Designing a minibinder against LptA

The surface this binder covers on bacterial LptA, a lipopolysaccharide export protein, is made mostly of β-strands and lined with aliphatic and aromatic side chains. The binder has 83 residues and three helices. Its third helix lies along the strands, with the first helix alongside. All structures and binding outcomes here come from computation, and none is measured.

Target: MTRSSKLSLTVAVALAFSLTLPGTGVSQDPSDDPVMYTGIVFSYTPNGFALDGEAEILQGDNRLRANRIEAFTNDNSDLSRVEASGEVFFVTPTQTLRGDRAVYNLQSAEVVLTGNVIVTQGRNVMTGSRLVYNVRTESARMEGAPTPAGNRVQGVFYPNGTTPPDQAD

Starting binder: SEISLFDLIKEAFKVLLKIRDGNGKDEEIRKEIKKVQKKFSKLAKESGFFSSFVRFFVLVILVMAAPAYPKYLKKKAKKKKES

In silico complex, binder last:
Amino acid sequence: MTRSSKLSLTVAVALAFSLTLPGTGVSQDPSDDPVMYTGIVFSYTPNGFALDGEAEILQGDNRLRANRIEAFTNDNSDLSRVEASGEVFFVTPTQTLRGDRAVYNLQSAEVVLTGNVIVTQGRNVMTGSRLVYNVRTESARMEGAPTPAGNRVQGVFYPNGTTPPDQAD
Amino acid sequence: SEISLFDLIKEAFKVLLKIRDGNGKDEEIRKEIKKVQKKFSKLAKESGFFSSFVRFFVLVILVMAAPAYPKYLKKKAKKKKES
């Protein structure tokens, strides 16, 4: 019984490294870097597959993290959607994206991030309740969080991209 | 373009299903994984921020294959006892 778990870890490391096949002397894109992952529990589910327990996937300087990531099938055993949940982060050196839940729906070709959505670029910040990115049109829109005056997108913009000064003592 | 994130994630998922179901030969599964990886590398050269975010969903499917693969090898070795 325990030997099966040990073999799983060994193969997992090998497959993670094989996701980054070195090009023939040409690896100029972060997408070619090794893919590393951590996850406490992998499982088959009735509707597909899941990673639980602070799943994190890294490639180059880019990182995706969520408490749970699950792939779902439709009635034909085709992939219907992929969901990341439990404080979703996508982080690059220059930009971040945060929400409570992200759903990639393959029928609509949309990725929808919901729940306290925060997008940063450097020091610029935009917040809302829902972000929709259409993979086919490559368009994104942010919808505002509910307020007494209605749904509003909120943000902070630092002109010229400068760092705000720290409080001087 | 000739490679889309939409088609690539479906292709990656079909490989994951083969691993789950114990279908196909080990060498075929590895070749199919490498084929998806090669397409992924080509597609990623055109990435912006949101497309990079979506591309990580392809990586999620590929990463799921890693822990599923040892279970596939064990199931395949024992499948003759269950039939």

Each trial alters the best design so far, called the parent, and is judged against it.

1. Is it a good idea or a bad one to change the binder's Phe50 to Asn and Val54 to Ala? Both sit in the third helix, where Phe50 touches the target's Leu131, Tyr133 and Ala140, and Val54 its Tyr104, Val111, Tyr133 and Val135. A bad idea: predicted binding drops, and no reliable pose emerges. Both changes remove nonpolar surface from a hydrophobic patch, which probably explains the loss, though we cannot divide the blame.

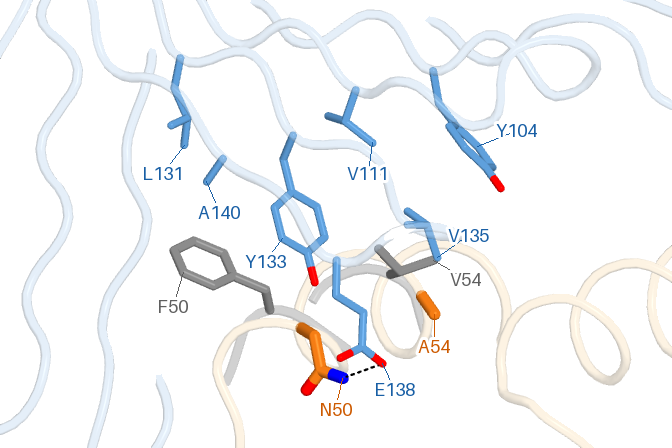
Phe50 to Asn and Val54 to Ala near the target's Tyr104, Leu131 and Tyr133, with old side chains gray, new ones orange and target residues blue. In every panel, a dashed line is a polar contact in that particular model; a bond that most other predictions lack is treated as absent in the text.

2. How does Phe53 to Trp compare with the parent? This third-helix ring nestles among the target's Leu64, Phe90, Leu97 and Val111. The variant is predicted to underperform badly, and its placement is uncertain. Tryptophan is hydrophobic too, but its double ring may need more room than the site offers.

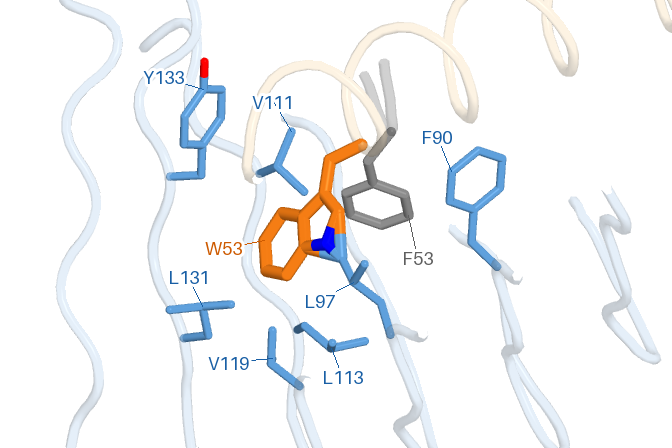
Phe53 to Trp, with the target's Phe90, Leu97 and Val111.

3. What is the net effect of Met64 to Arg? Farther along the third helix, the methionine reaches the target's Phe42, Phe49, Ala50, Leu51, Glu70 and Ala71. The prediction is a net loss in binding, with no dependable pose. Despite the nearby glutamate, the site is largely nonpolar, and burying a charge there is likely to be costly.

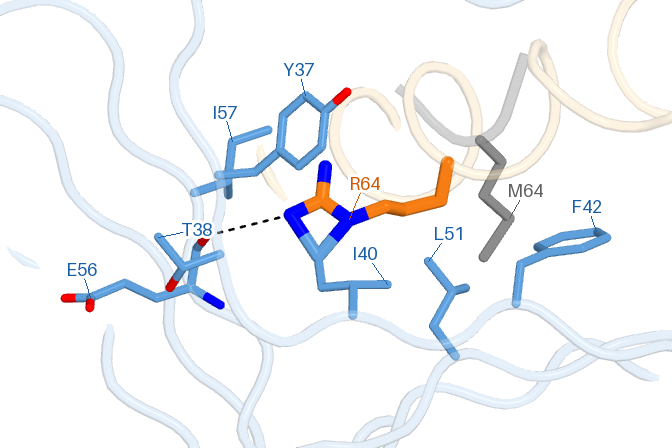
Methionine 64 changed to Arg, with the target's Tyr37, Phe42 and Leu51.

4. Would Arg20 to Gly be a good idea? This arginine in the first helix rests against the target's Tyr44 and Phe49. It looks like a bad one, as modelled affinity falls and the binder finds no settled position. Glycine has no side chain to lay against those rings, and it may also loosen the helix.

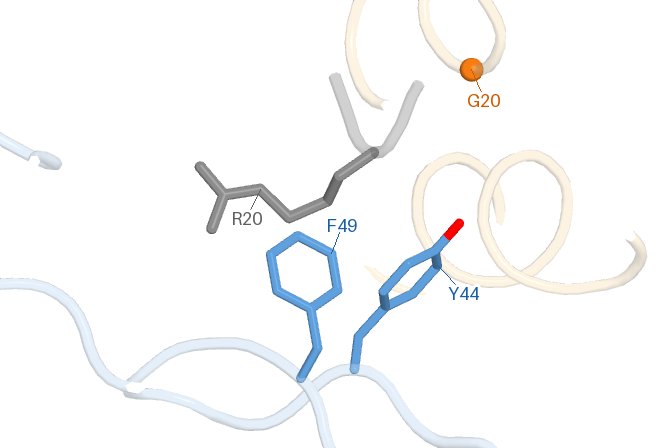
Arg20 to Gly, laid onto the parent's pose, with the target's Tyr44 and Phe49.

5. How does the binder fare with Val63 to Ile and Ala65 to Asn? In the third helix, Val63 touches the target's Tyr37 and Ile57, while Ala65 has no lasting target contact. It is expected to fall far short of the parent, and no trustworthy pose is found. Isoleucine could crowd the site, or asparagine could weaken the helix; the pair does not tell us which.

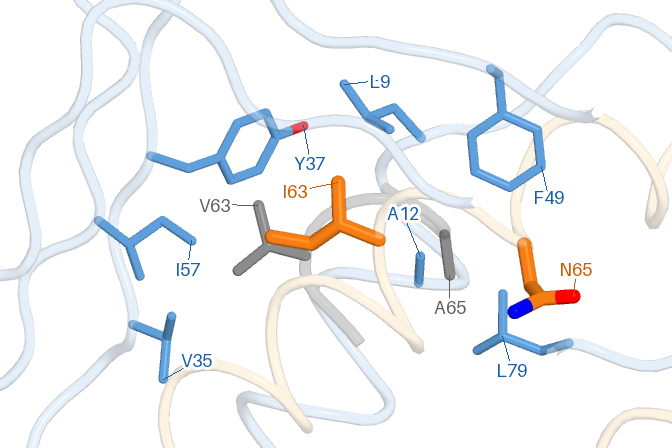
Val63 to Ile and Ala65 to Asn, with the target's Val35, Tyr37 and Ile57.

6. What does Leu5 to Ala do to binding overall? The leucine, early in the first helix, leans on the target's Val135. We get a predicted net gain, and this design becomes the parent. The alanine only grazes the target's Tyr104, while the binder's Ile9 loses the target's Leu106 and its Val54 loses the target's Val111. These thinner contacts do not explain the improvement.

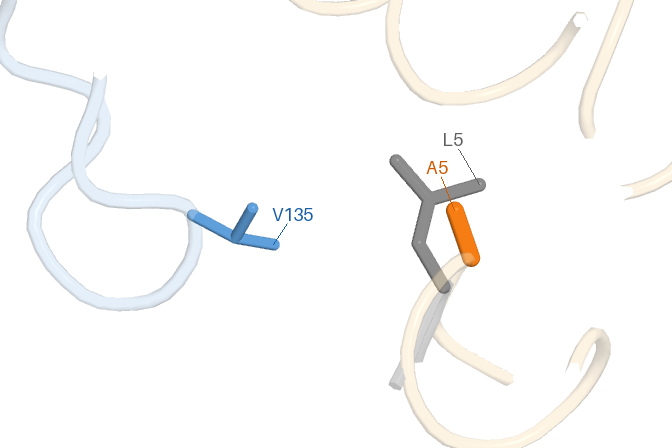
Leu5 to Ala, with the target's Val135.

7. Good idea or bad: Glu2 to Asn? The glutamate lies in the loop at the binder's start and makes no consistent contact with the target. Neither, really: predicted binding holds steady, and the parent keeps its glutamate. Asparagine also stays clear of the target, so the charge here seems to matter little.

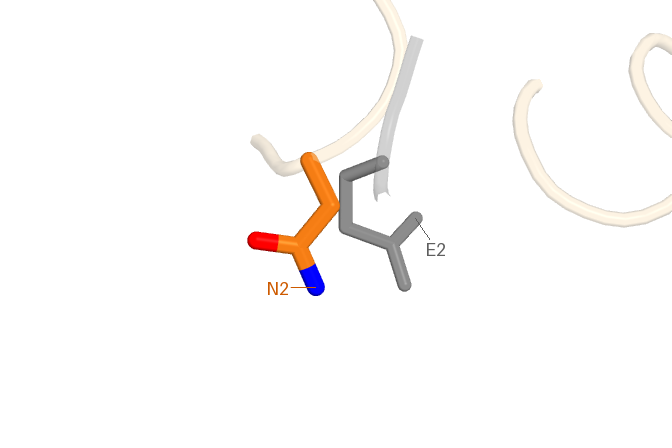
Glu2 to Asn, with no target residue close enough to be drawn.

8. How does Phe57 to Trp measure up? From the middle of the third helix, this ring meets the target's Val82, Tyr104 and Val111. The variant probably binds far less well than the parent, and the model cannot place it with confidence. The site may fit phenylalanine closely enough that another shape is disruptive.

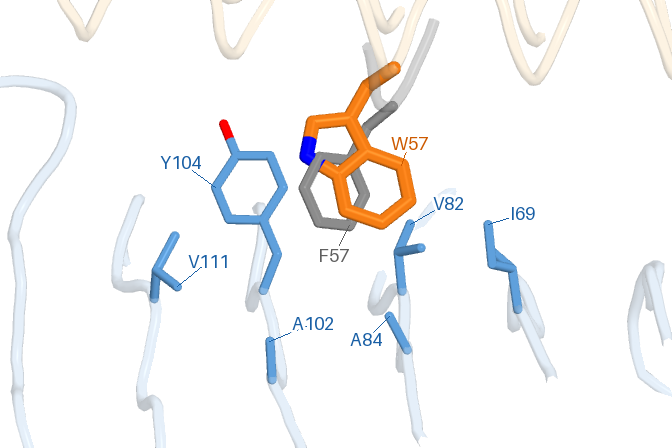
Phe57 to Trp, with the target's Val82, Tyr104 and Val111.

9. Where does binding end up when the binder's Phe49 changes to Lys? At the start of the third helix, its ring touches the target's Phe90, Thr92, Gln95, Thr96 and Leu97. A large net loss is predicted, with no reliable pose. Lysine gives up the flat ring and brings a polar tip to a spot that seems to prefer a nonpolar one.

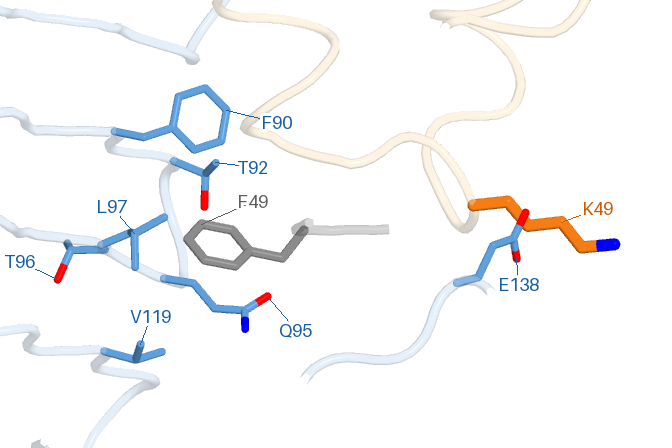
The binder's Phe49 to Lys, laid onto the parent's pose, with the target's Phe90, Thr92 and Leu97.

10. And is the binder's Phe49 to Tyr a good idea? This adds a hydroxyl to the same ring, between the target's Phe90 and Leu97. A bad idea by this prediction: binding drops sharply and the pose is again uncertain. A ring alone is evidently not enough, and the hydroxyl may lack either room or a hydrogen-bond partner.

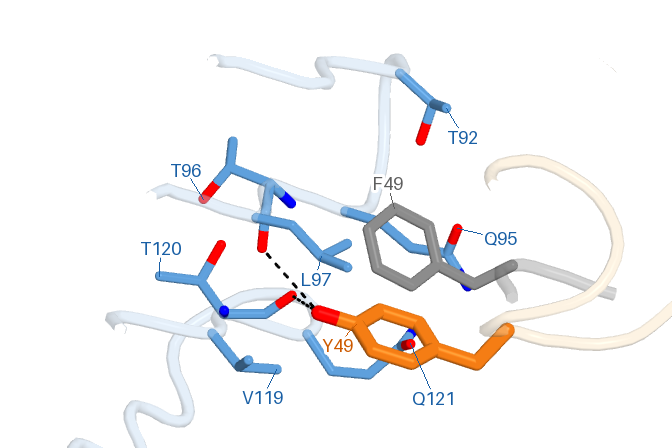
The binder's Phe49 to Tyr, with the target's Thr92, Gln95 and Leu97.

11. How do Phe57 to Ile and Tyr69 to Phe together compare with the parent? Phe57 touches the target's Val82, Tyr104 and Val111, and Tyr69, later in the same helix, touches the target's Phe17. The pair is predicted to do much worse, without a credible pose. Branched isoleucine may fill the ring's place poorly, but the lost hydroxyl at position 69 could also contribute.

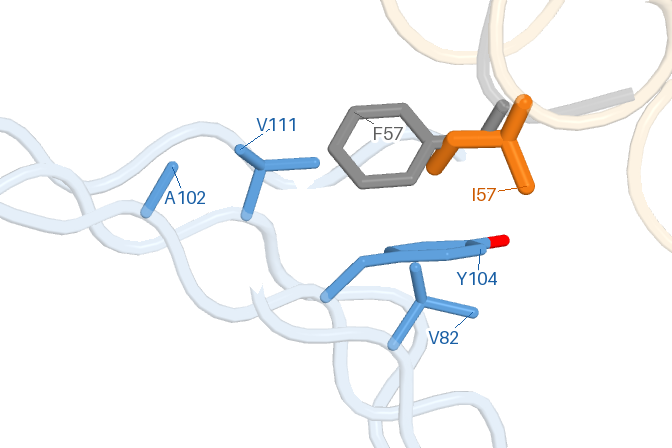
Phe57 to Ile, with the target's Val82, Ala102, Tyr104 and Val111.

12. What is the net result of Arg20 to Glu? This reverses the charge that lies against the target's Tyr44 and Phe49. The computed result is a heavy loss, and no stable placement appears. Together with the glycine result, this suggests that the aromatic faces favor arginine's long, flat-tipped, positive side chain.

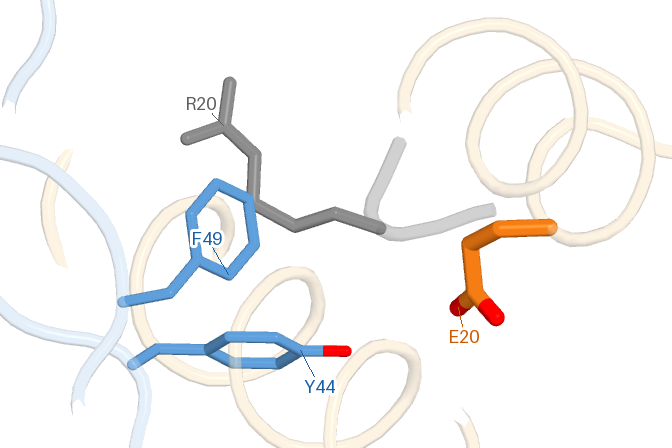
Arg20 to Glu, laid onto the parent's pose, with the target's Tyr44 and Phe49.

13. Is Phe57 to Ser a good move or a bad one? A small polar group replaces the ring beside the target's Val82, Tyr104 and Val111. A bad one: expected affinity falls steeply, and the pose is unresolved. Serine probably leaves the hydrophobic site unfilled, which again points to a need for phenylalanine's size and shape.

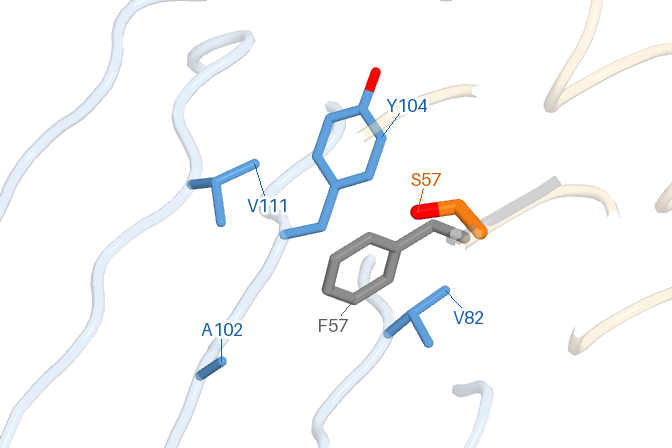
Phe57 to Ser, laid onto the parent's pose, with the target's Val82, Tyr104 and Val111.

14. How does a binder with Ser51 to Glu and Phe53 to Leu stand against the parent? In the third helix, Ser51 just brushes the target's Tyr133, while Phe53 meets its Leu64, Phe90, Leu97, Val111 and Leu113. It probably outperforms the parent, and both changes are carried forward. Leu53 keeps only the target's Phe90, Glu51 comes near the like-charged target Glu138, and the binder's Leu59 gains the target's Ile57. These contacts do not readily explain the gain. A smaller residue at 53 might let the helix settle, but neither change is tested alone.

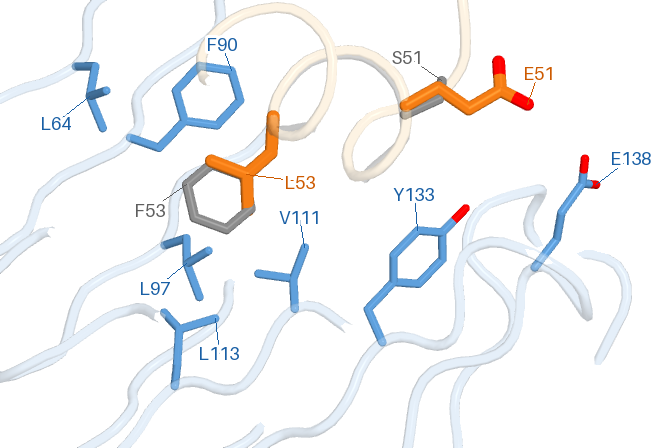
Ser51 to Glu and Phe53 to Leu, with the target's Phe90, Leu97, Tyr133 and Glu138.

15. What is the combined effect of Leu53 to Phe and Lys71 to Pro? Leu53 touches the target's Phe90, and Lys71, later in the third helix, lies against the target's Tyr44. The predicted net loss is large. Phe53 regains the target's Leu64, Leu97 and Val111, but Pro71 has no steady contact. Elsewhere, the binder's Lys10 and Lys45 gain the target's Leu106 and Asp29, while its Phe57 and Ala68 lose the target's Val111 and Phe42. Proline may distort the helix, since it cannot donate a backbone hydrogen bond, though the restored ring could share the blame.

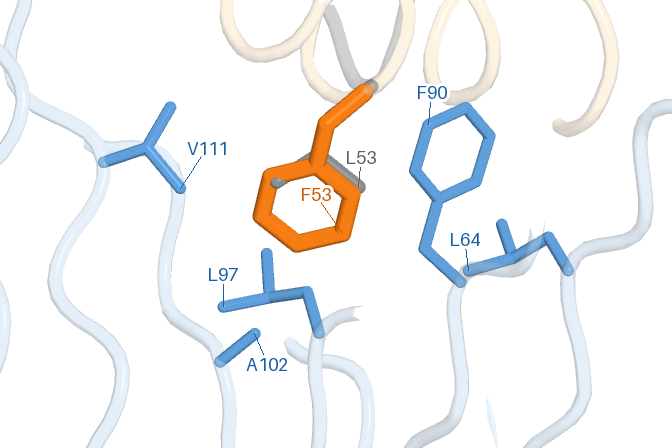
Leu53 to Phe, with the target's Leu64, Phe90, Leu97 and Val111.

16. Leu17 to Val: a good idea or a bad one? This first-helix leucine touches the target's Phe49 and Ser77. Neither, as modelled binding stays about level, so the parent stands. Valine keeps the target's Phe49 but not Ser77, while the binder's Ala44 and Ala66 pick up the target's Ser31 and Phe17. A shorter nonpolar side chain appears sufficient here.

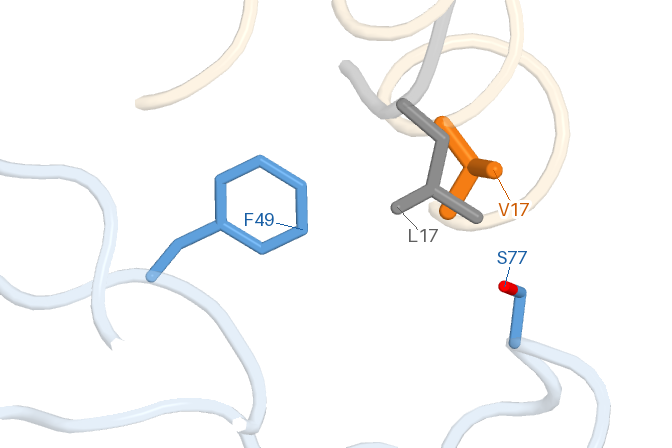
Leu17 to Val, with the target's Phe49 and Ser77.

17. How does Phe57 to Ser compare now that the parent carries Glu51 and Leu53? Here the ring touches the target's Val82, Ala102, Tyr104 and Val111. The variant is again predicted to trail far behind, with no convincing pose. The need to fill this site seems to survive the changes nearby.

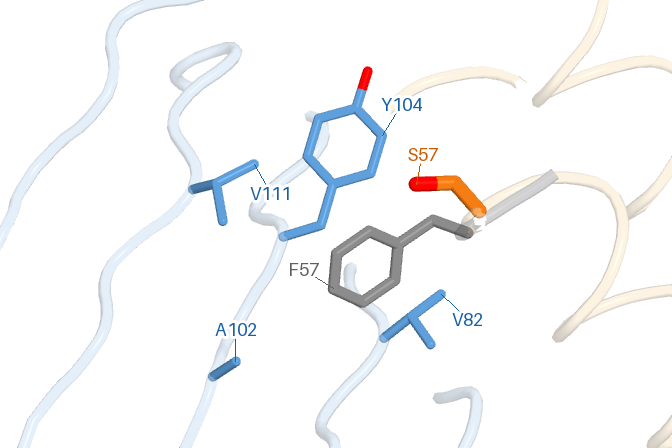
Phe57 to Ser, laid onto the parent's pose, with the target's Val82, Ala102, Tyr104 and Val111.

18. What is the net effect of Pro67 to Gly? The proline sits within the third helix, against the target's Phe42. A large net gain in binding is predicted, and the change is kept. Glycine makes only slight contact with Phe42, but the binder's Val63 gains the target's Leu51, its Ala68 gains the target's Tyr44, and its Glu51 forms a hydrogen bond to the target's Tyr133. Removing the rigid proline ring plausibly lets the helix seat better along its length.

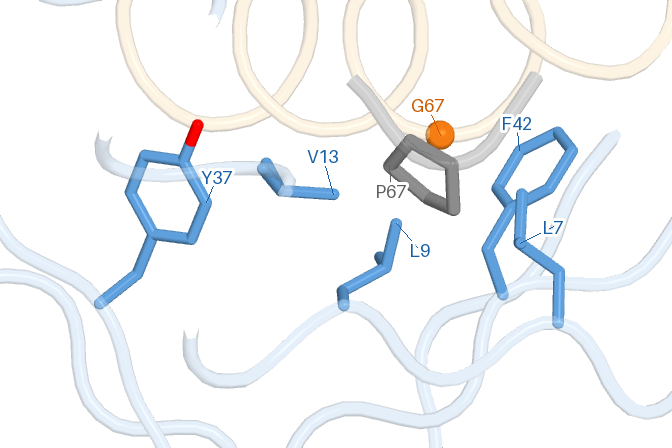
Pro67 to Gly, with the target's Tyr37 and Phe42.

That design is the best overall. It carries Leu5 to Ala, Ser51 to Glu, Phe53 to Leu and Pro67 to Gly, has a confidently modelled interface, and is predicted to bind far better than the starting binder.

Final binder: SEISAFDLIKEAFKVLLKIRDGNGKDEEIRKEIKKVQKKFSKLAKESGFFESLVRFFVLVILVMAAGAYPKYLKKKAKKKKES

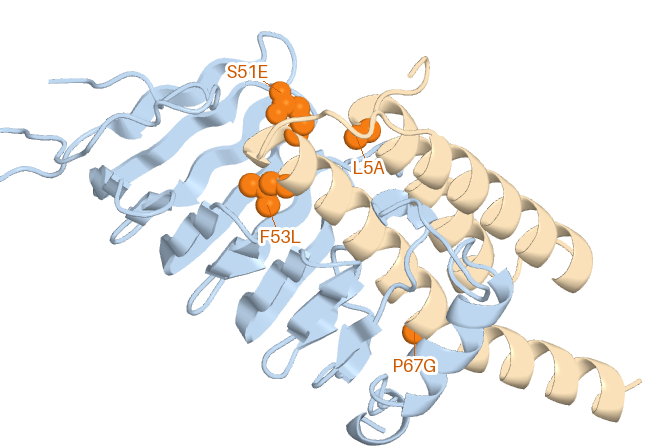
The whole final complex, with the target pale blue, the binder pale orange and the side chains that differ from the start as orange spheres.

So what does LptA want from a binder? The predictions favor a hydrophobic third helix laid along its strands. They favor phenylalanine at binder position 49, against the target's Phe90 and Leu97, and at 57, against its Val82, Tyr104 and Val111. Methionine suits the broad nonpolar site at 64, and Phe50 and Val54 are worth keeping as a pair. The binder's Phe56, Leu59 and Val60 extend this face, though no trial tests them. On the first helix, arginine is favored at 20, beside the target's Tyr44 and Phe49, while position 17 accepts leucine or valine.

Smaller side chains are favored in places: alanine at 5, glycine at 67, and leucine at 53 when paired with glutamate at 51. The predictions argue against tryptophan at 53 or 57, serine at 57, lysine or tyrosine at 49, arginine at 64, and glycine or glutamate at 20. They also counsel caution with proline in the third helix.